Engineer: The target is a bacterial HIT family protein: MPSIFTRIIRGEIPSHRVAESEAFLAFLDIRPIRPGHTLVVPKMEVDQFFRLDDGILADIMRFAKPIALAIQEVTGAERVGAAVAGFDVPHAHLHLIPADSMRDLDFSRQAAASPEELAAMAAEIREVLGR

The starting design is a 94-residue minibinder: MSEAARELRDLLNSYDVNDEFLFLAYYFFNALYMAYESGDIEALEKYYATFKRIFGEELNKSGEDSGYVERARKILEHIEKLFQAYLEYIEENR

Structure prediction before any mutation:
Amino acid sequence: MPSIFTRIIRGEIPSHRVAESEAFLAFLDIRPIRPGHTLVVPKMEVDQFFRLDDGILADIMRFAKPIALAIQEVTGAERVGAAVAGFDVPHAHLHLIPADSMRDLDFSRQAAASPEELAAMAAEIREVLGR
Amino acid sequence: MSEAARELRDLLNSYDVNDEFLFLAYYFFNALYMAYESGDIEALEKYYATFKRIFGEELNKSGEDSGYVERARKILEHIEKLFQAYLEYIEENR
Repeated sequence: MPSIFTRIIRGEIPSHRVAESEAFLAFLDIRPIRPGHTLVVPKMEVDQFFRLDDGILADIMRFAKPIALAIQEVTGAERVGAAVAGFDVPHAHLHLIPADSMRDLDFSRQAAASPEELAAMAAEIREVLGR
Repeated sequence: MSEAARELRDLLNSYDVNDEFLFLAYYFFNALYMAYESGDIEALEKYYATFKRIFGEELNKSGEDSGYVERARKILEHIEKLFQAYLEYIEENR
């Protein structure tokens, strides 16, 4: 059965999308650690990130780079952290998290955001990306 | 925010788990709100029906852990309550 990220990619579950290519989709995390927390997801459904085909694995960071820079610009964060874990959804994904300290990479701090906040954040990121 | 939405948010936030099932509930909570905000009854009904289908599929995969099943049933009850509250509001405000 498809993962929830495959269902998001297919449009069965709406999301706050910020970027898309033939092989990847980026959308805001529904339970961000802080505003701007974004997931970059390969469209090919593979459970573990490091079991992705070498081509996809090589391309995901190239796809993520402009997104990370847009997140940093929108949020004003000192850095954008990147993390791979995958204990929540069995579909490989990369976290991009605006961060001013290691506390912004602490997943115990994640919490649901309002749809209005997510929509506004996604729109800002998309605007930067479209320049 | 409606009382039903507040109750569902509080319920979901009360769980100390990190699994796909809980994330599914958060995504559909957001989906129902988006349909409600736009006054789109067709989307609201579609998302609720989709949630029930996907939710049932995920529950069947998880087997018969009684704690898991009880949590799942409780979440479904609150999603249904929210769906009804949003539907009633939209219909009353046509």

Where do they meet?

Analyst: Binder helix 2 lies across the target's I4, I8, I13, P14 and I30, reaching D88 at one end and P115 at the other. Helix 3 meets the target's M1, R7 and E12. All structures and binding outcomes here come from computation, not measurement.

Engineer: The first round makes the substitutions L24I and Y47W. Binder L24 rests on target I4, and Y47 on target P14. Would the pair tighten or loosen the grip?

Analyst: Neither, by prediction, so the starting design remains the running best. I24 and W47 keep the same partners, which suggests that similar hydrophobic side chains can do these jobs.

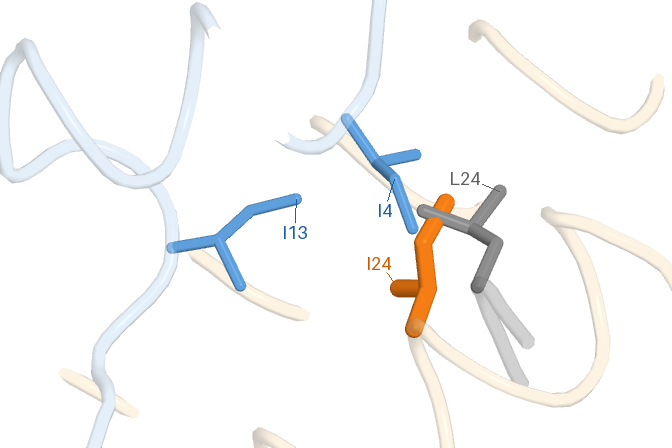
L24I beside target I4 and I13, with the old side chain gray, the new one orange and target residues blue. Throughout, dashed lines are the polar contacts of just the one model drawn; the text counts only contacts that most of the models share.

Engineer: Binder F28 touches target I13, while N30 hydrogen-bonds to target H16 and lies against I30 and P115. Is the F28Y, N30Y variant worse at binding than the running best?

Analyst: Yes, it is predicted to be far worse. Y28 still touches I13. Y30 keeps the hydrogen bond but leaves target I30, lying against H16, P115 and L118. Its ring may be too bulky there, though Y28 could contribute.

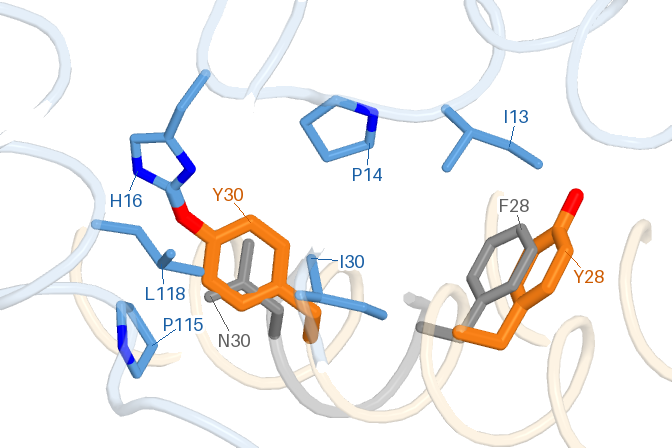
N30Y and F28Y with target I13, H16, I30, P115 and L118.

Engineer: At those same sites, does F28Y with N30L retain less affinity?

Analyst: Yes, predicted affinity falls. Y28 stays on target I13, and L30 touches H16 and P115 without a hydrogen bond. Both rounds share F28Y, so the smaller loss suggests that position 30 accommodates leucine better than tyrosine.

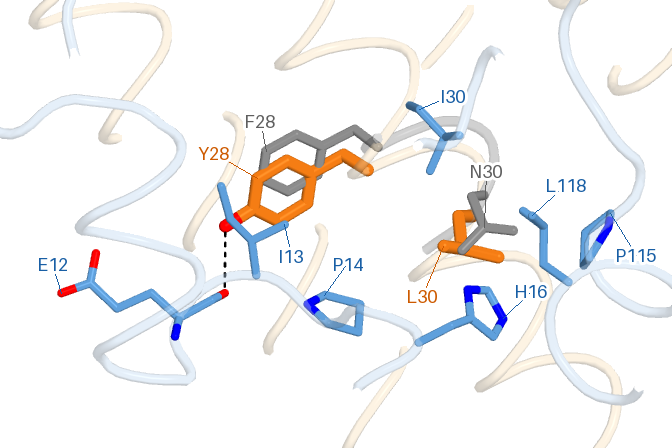
N30L and F28Y with target I13, H16 and P115.

Engineer: Binder T50 grazes target E12, and E57 touches target M1 and forms a salt bridge with R7. What do T50V and E57Q do to the strength of the complex?

Analyst: They weaken it in the model. V50 has no stable contact, and Q57 keeps M1 but loses the bridge. Binder R53 also loses its bridge to target E12. Reduced charge pairing may matter, but neither substitution is isolated.

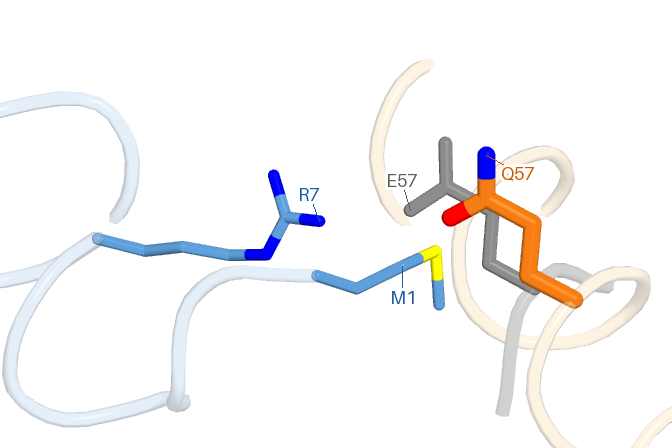
E57Q with target M1 and R7.

Engineer: Binder R53 pairs with target E12 but sits near the like-charged R7, and L24 touches target I4. Would L24V with R53H disrupt binding?

Analyst: No, predicted binding looks undisturbed, and the running best stays. V24 still reaches I4, while H53 has no lasting contact. Losing an attraction and a repulsion together may roughly cancel.

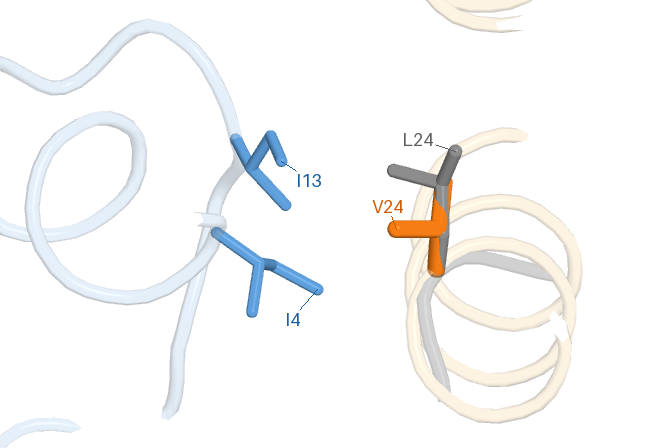
L24V with target I4 and I13.

Engineer: Suppose the running best acquires M34N and E57D. Binder M34 brushes target P14 and H16, and E57 meets target M1 and R7. Which way would binding move?

Analyst: Downward, the prediction says. N34 only brushes H16. D57 keeps the R7 bridge but loses M1, and binder L24 and Y27 both leave target I4. Poorer hydrophobic packing could explain the drop.

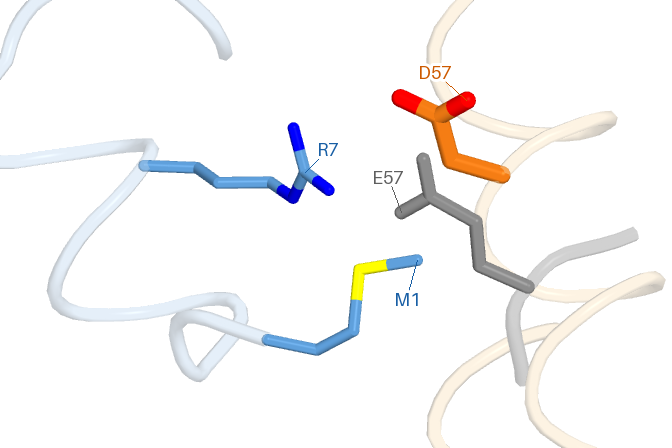
E57D with target M1 and R7.

Engineer: Binder D19, in a loop, skims target D88, and N30 meets target H16, I30 and P115. Would D19P with N30S tighten or loosen the grip?

Analyst: They are expected to loosen it. P19 settles against D88, and S30 keeps the H16 bond and P115 but loses I30. Binder L24 and Y27 again leave target I4, so either the shorter serine or the rigid proline may shift the fit.

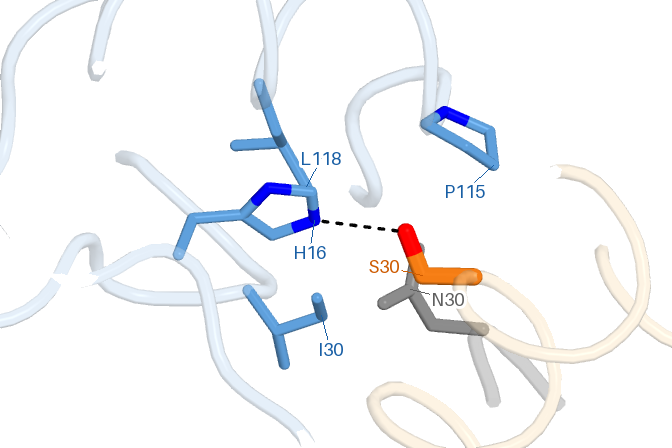
N30S with target H16, I30 and P115.

Engineer: Binder F23 lies against target R31 and D88, and E58 hardly reaches target M1 and P2. Is the F23Y, E58Y variant worse at binding?

Analyst: No, it is predicted to be better and becomes the running best. Y23 keeps both partners, adds target I30 and hydrogen-bonds to D88 and Q110. Y58 rests on M1. The new hydrogen bonds, the extra packing or both could be responsible.

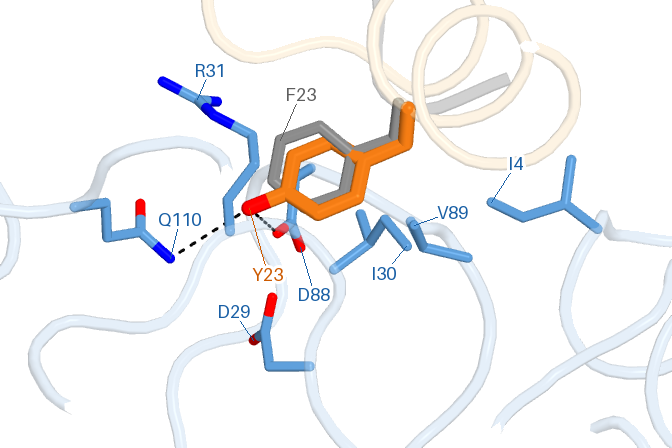
F23Y with target I30, R31, D88 and Q110.

Engineer: Next, Y23I replaces that tyrosine, and L22Q changes a binder residue that grazes target R31. Does this variant retain less affinity?

Analyst: No, it is computed to hold more, so the running best now carries Q22, I23 and Y58. Q22 has no stable contact, and I23 trades all the tyrosine's partners for target I4. Hydrophobic packing there may be worth more than hydrogen bonds that compete with water, though glutamine may also suit position 22 better.

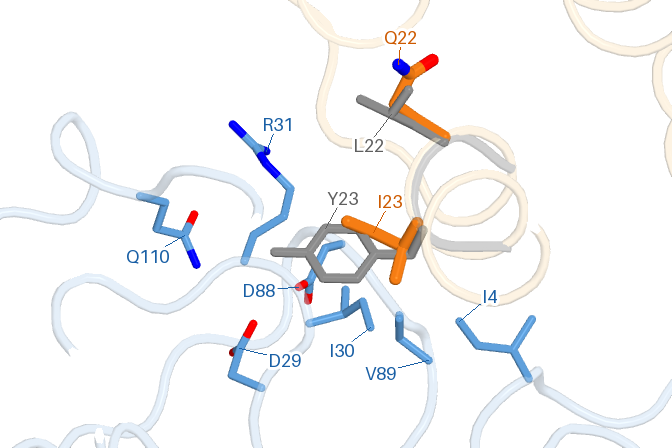
Y23I and L22Q with target I4, R31, D88 and Q110.

Engineer: Binder D16 has no regular partner on the target, while N30 still meets target H16, I30 and P115. What do D16R and N30S do to the complex?

Analyst: They are predicted to weaken it. R16 finds no partner either, and S30 only skims the asparagine's neighbours. Serine may be too short, though an effect of the charge reversal cannot be excluded.

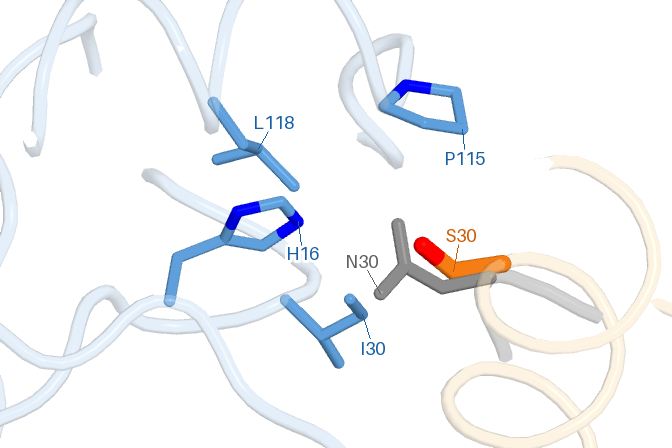
N30S with target H16, I30, P115 and L118.

Engineer: Binder Y27 nestles among target I4, I8, I13 and I30, and K61 touches target M1. Would Y27F with K61W disrupt binding?

Analyst: Yes, modelled binding suffers. Yet the new phenylalanine keeps those isoleucines and adds the target's own F27, while W61 stays on M1. The contacts don't explain this loss.

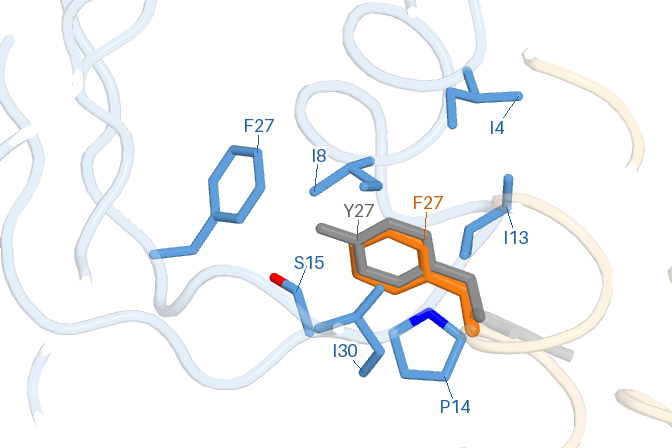
Binder Y27F with target I4, I8, I13, F27 and I30.

Engineer: If those same residues instead change by Y27N and K61E, which direction would binding move?

Analyst: Downward, by prediction. Of the target's isoleucines, N27 keeps only I13, while E61 still touches M1. A small polar side chain probably covers this hydrophobic patch poorly, although E61 may share the cost.

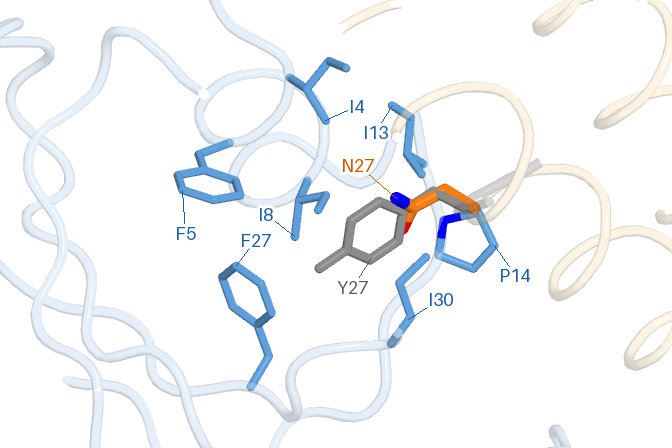
Y27N with target I4, I8, I13 and I30.

Engineer: Now Y27N comes with N30S, changing the binder's contacts with both the isoleucine patch and target H16. Tighter or looser?

Analyst: Far looser in the model. N27 touches target I13 and I30 but loses I4 and I8. S30 keeps the H16 bond and P115 but loses I30. Shrinking side chains on neighbouring helical turns probably strips too much packing from the centre of the interface.

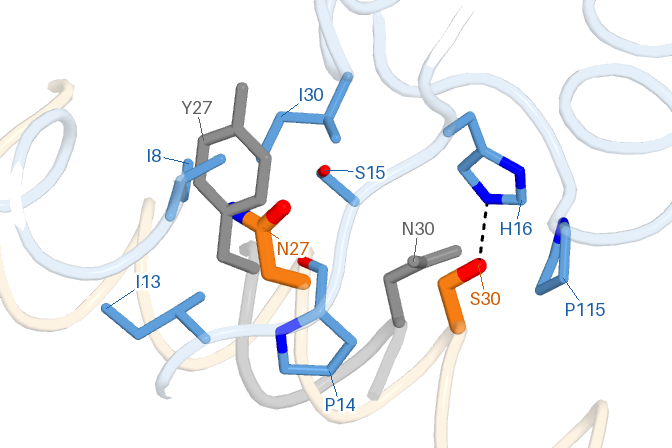
Y27N and N30S with target I8, I13, H16, I30 and P115.

Engineer: Binder I23 sits on target I4, and Y26 on target I30, R31 and A112. Is the I23F, Y26A variant worse at binding than the running best?

Analyst: Yes, it is predicted to be worse. F23 leaves I4 for target I30, R31 and D88, and A26 loses A112. This fits the idea that the I4 contact is valuable, but removing the ring at position 26 could matter as much.

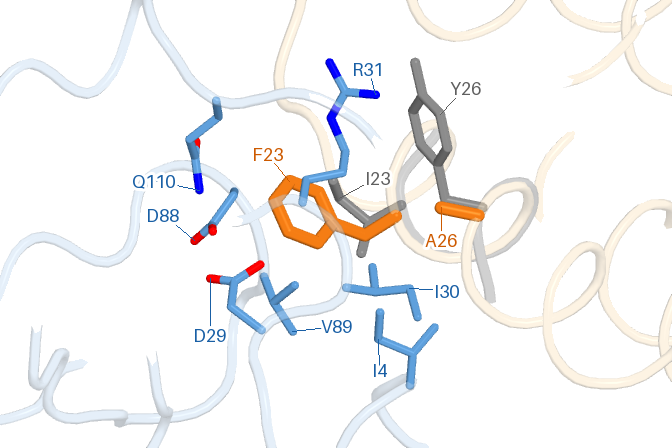
I23F and Y26A with target I4, I30, R31 and D88.

Engineer: Binder N30 hydrogen-bonds to target H16, and E57 bridges to target R7. Does N30L with E57S retain less affinity?

Analyst: No, predicted affinity is about the same, and the running best stays. L30 rests against target H16, I30 and P115, S57 merely brushes M1, and the bridges to R7 and E12 both disappear. Those polar contacts thus look dispensable here. Leucine reaches I30 this time, unlike in its pairing with F28Y, and that packing may compensate.

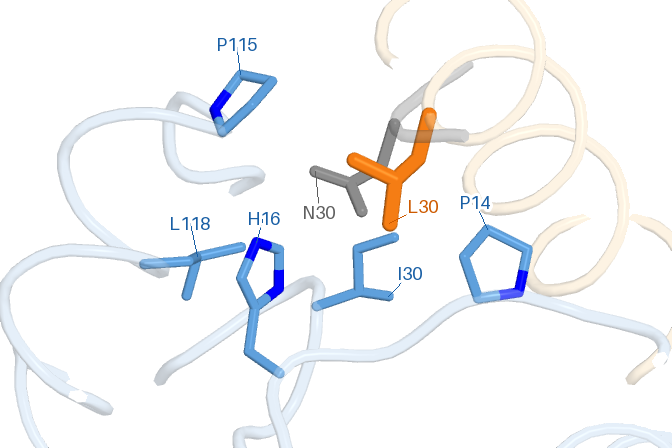
N30L with target H16, I30 and P115.

Engineer: Binder E20 hydrogen-bonds to the backbone of target I4, touches I4, V89 and P90, and shares a backbone hydrogen bond with D88. Binder R53 pairs with target E12. Would E20F with R53Y disrupt binding?

Analyst: Yes, binding is expected to weaken. F20 keeps only the packing against I4, and Y53 has no stable contact. Since R53H lost its contacts with no clear cost, position 20 is the likelier cause.

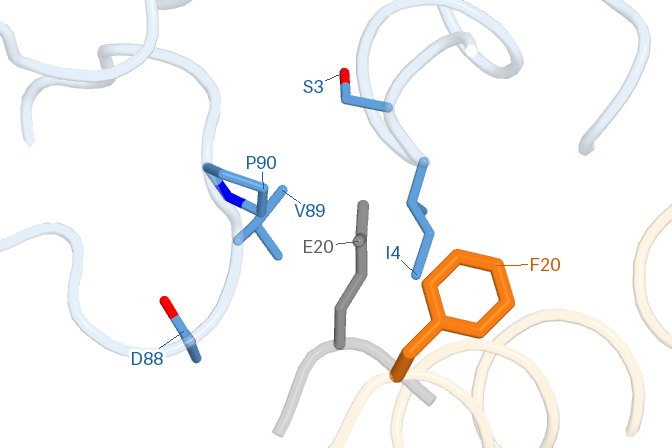
E20F with target I4, D88, V89 and P90.

Engineer: In the running best, binder N18 hydrogen-bonds to target R31, and M34 lies against target P14 and H16. What do N18R and M34Q do to the strength of the complex?

Analyst: They lower its computed strength. R18 loses the bond and only grazes target F87 and D88. Q34 hydrogen-bonds to H16 but gives up the packing. Arginine is plausibly a poor neighbour for the positive R31, and glutamine a poor cover for proline.

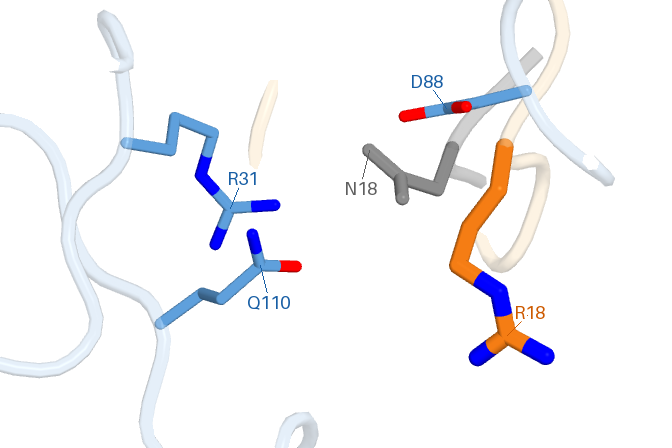
N18R with target R31, D88 and Q110.

Engineer: Suppose the running best acquires Y27Q, on the target's isoleucine patch, and N30R, beside target H16, I30 and P115. Where would binding go?

Analyst: Sharply downward, by prediction. Q27 loses target I4 and I8, while R30 keeps the H16 bond and the surrounding contacts. A polar residue again seems to leave the patch poorly covered, and arginine's bulk or charge may add to the cost.

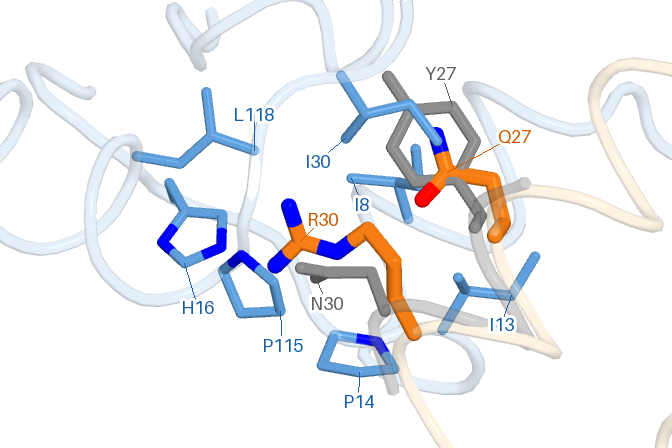
Y27Q and N30R with target I8, I13, H16, I30 and P115.

Engineer: Binder E20 bonds to the target backbone at I4 and D88, and N30 to target H16. Would E20Y with N30M tighten or loosen the grip?

Analyst: Loosen it, in the model. Y20 keeps the I4 bond and its packing but loses the D88 bond. M30 leaves H16 and touches target I30, P115 and L118. The lost hydrogen bonds may contribute, but the two substitutions cannot be separated.

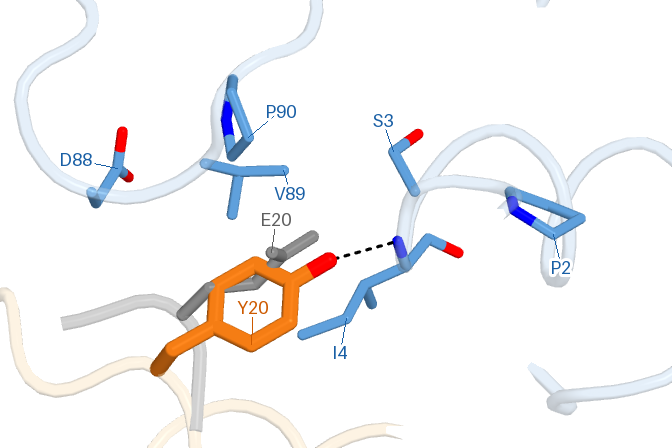
E20Y with target I4, D88, V89 and P90.

Engineer: Which design comes out best overall?

Analyst: The one carrying L22Q, F23I and E58Y relative to the start. It is predicted to bind far better than the starting design, and its interface is modelled with confidence. Its sequence is: MSEAARELRDLLNSYDVNDEFQILAYYFFNALYMAYESGDIEALEKYYATFKRIFGEYLNKSGEDSGYVERARKILEHIEKLFQAYLEYIEENR

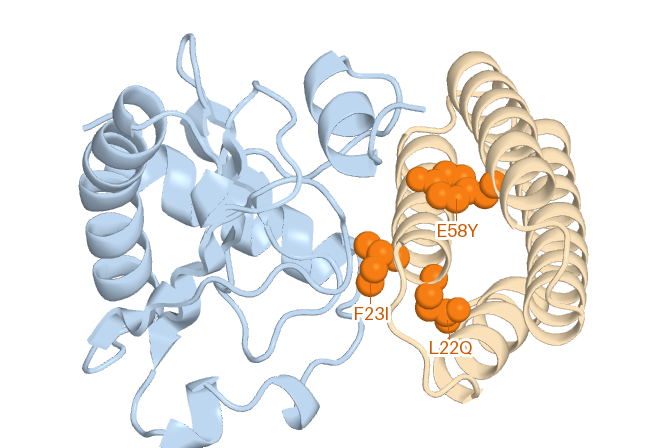
The whole final complex, with the target pale blue, the binder pale orange and the side chains changed by L22Q, F23I and E58Y as orange spheres.

Engineer: What does this target want from a binder?

Analyst: The predictions favor a hydrophobic centre on helix 2, although paired substitutions make each position's role an inference. Binder Y27 covers target I4, I8, I13 and I30, supported by aliphatic residues at 23 and 24 against I4 and the rings of Y26 and F28 alongside. Position 30 seems to suit a medium side chain that reaches target H16, I30 and P115: asparagine, or leucine in one setting.

Around that centre, they favor binder E20 bonding to the target backbone, N18 beside target R31, M34 on target P14 and Y58 on target M1. Binder positions 24, 47 and 53 look tolerant, and the salt bridges from helix 3 are not always needed.

The predictions argue most strongly against asparagine or glutamine at 27, especially with position 30 changed too. They also disfavor designs with serine, tyrosine, arginine or methionine at 30, aromatic residues at 20, alanine at 26 or tyrosine at 28.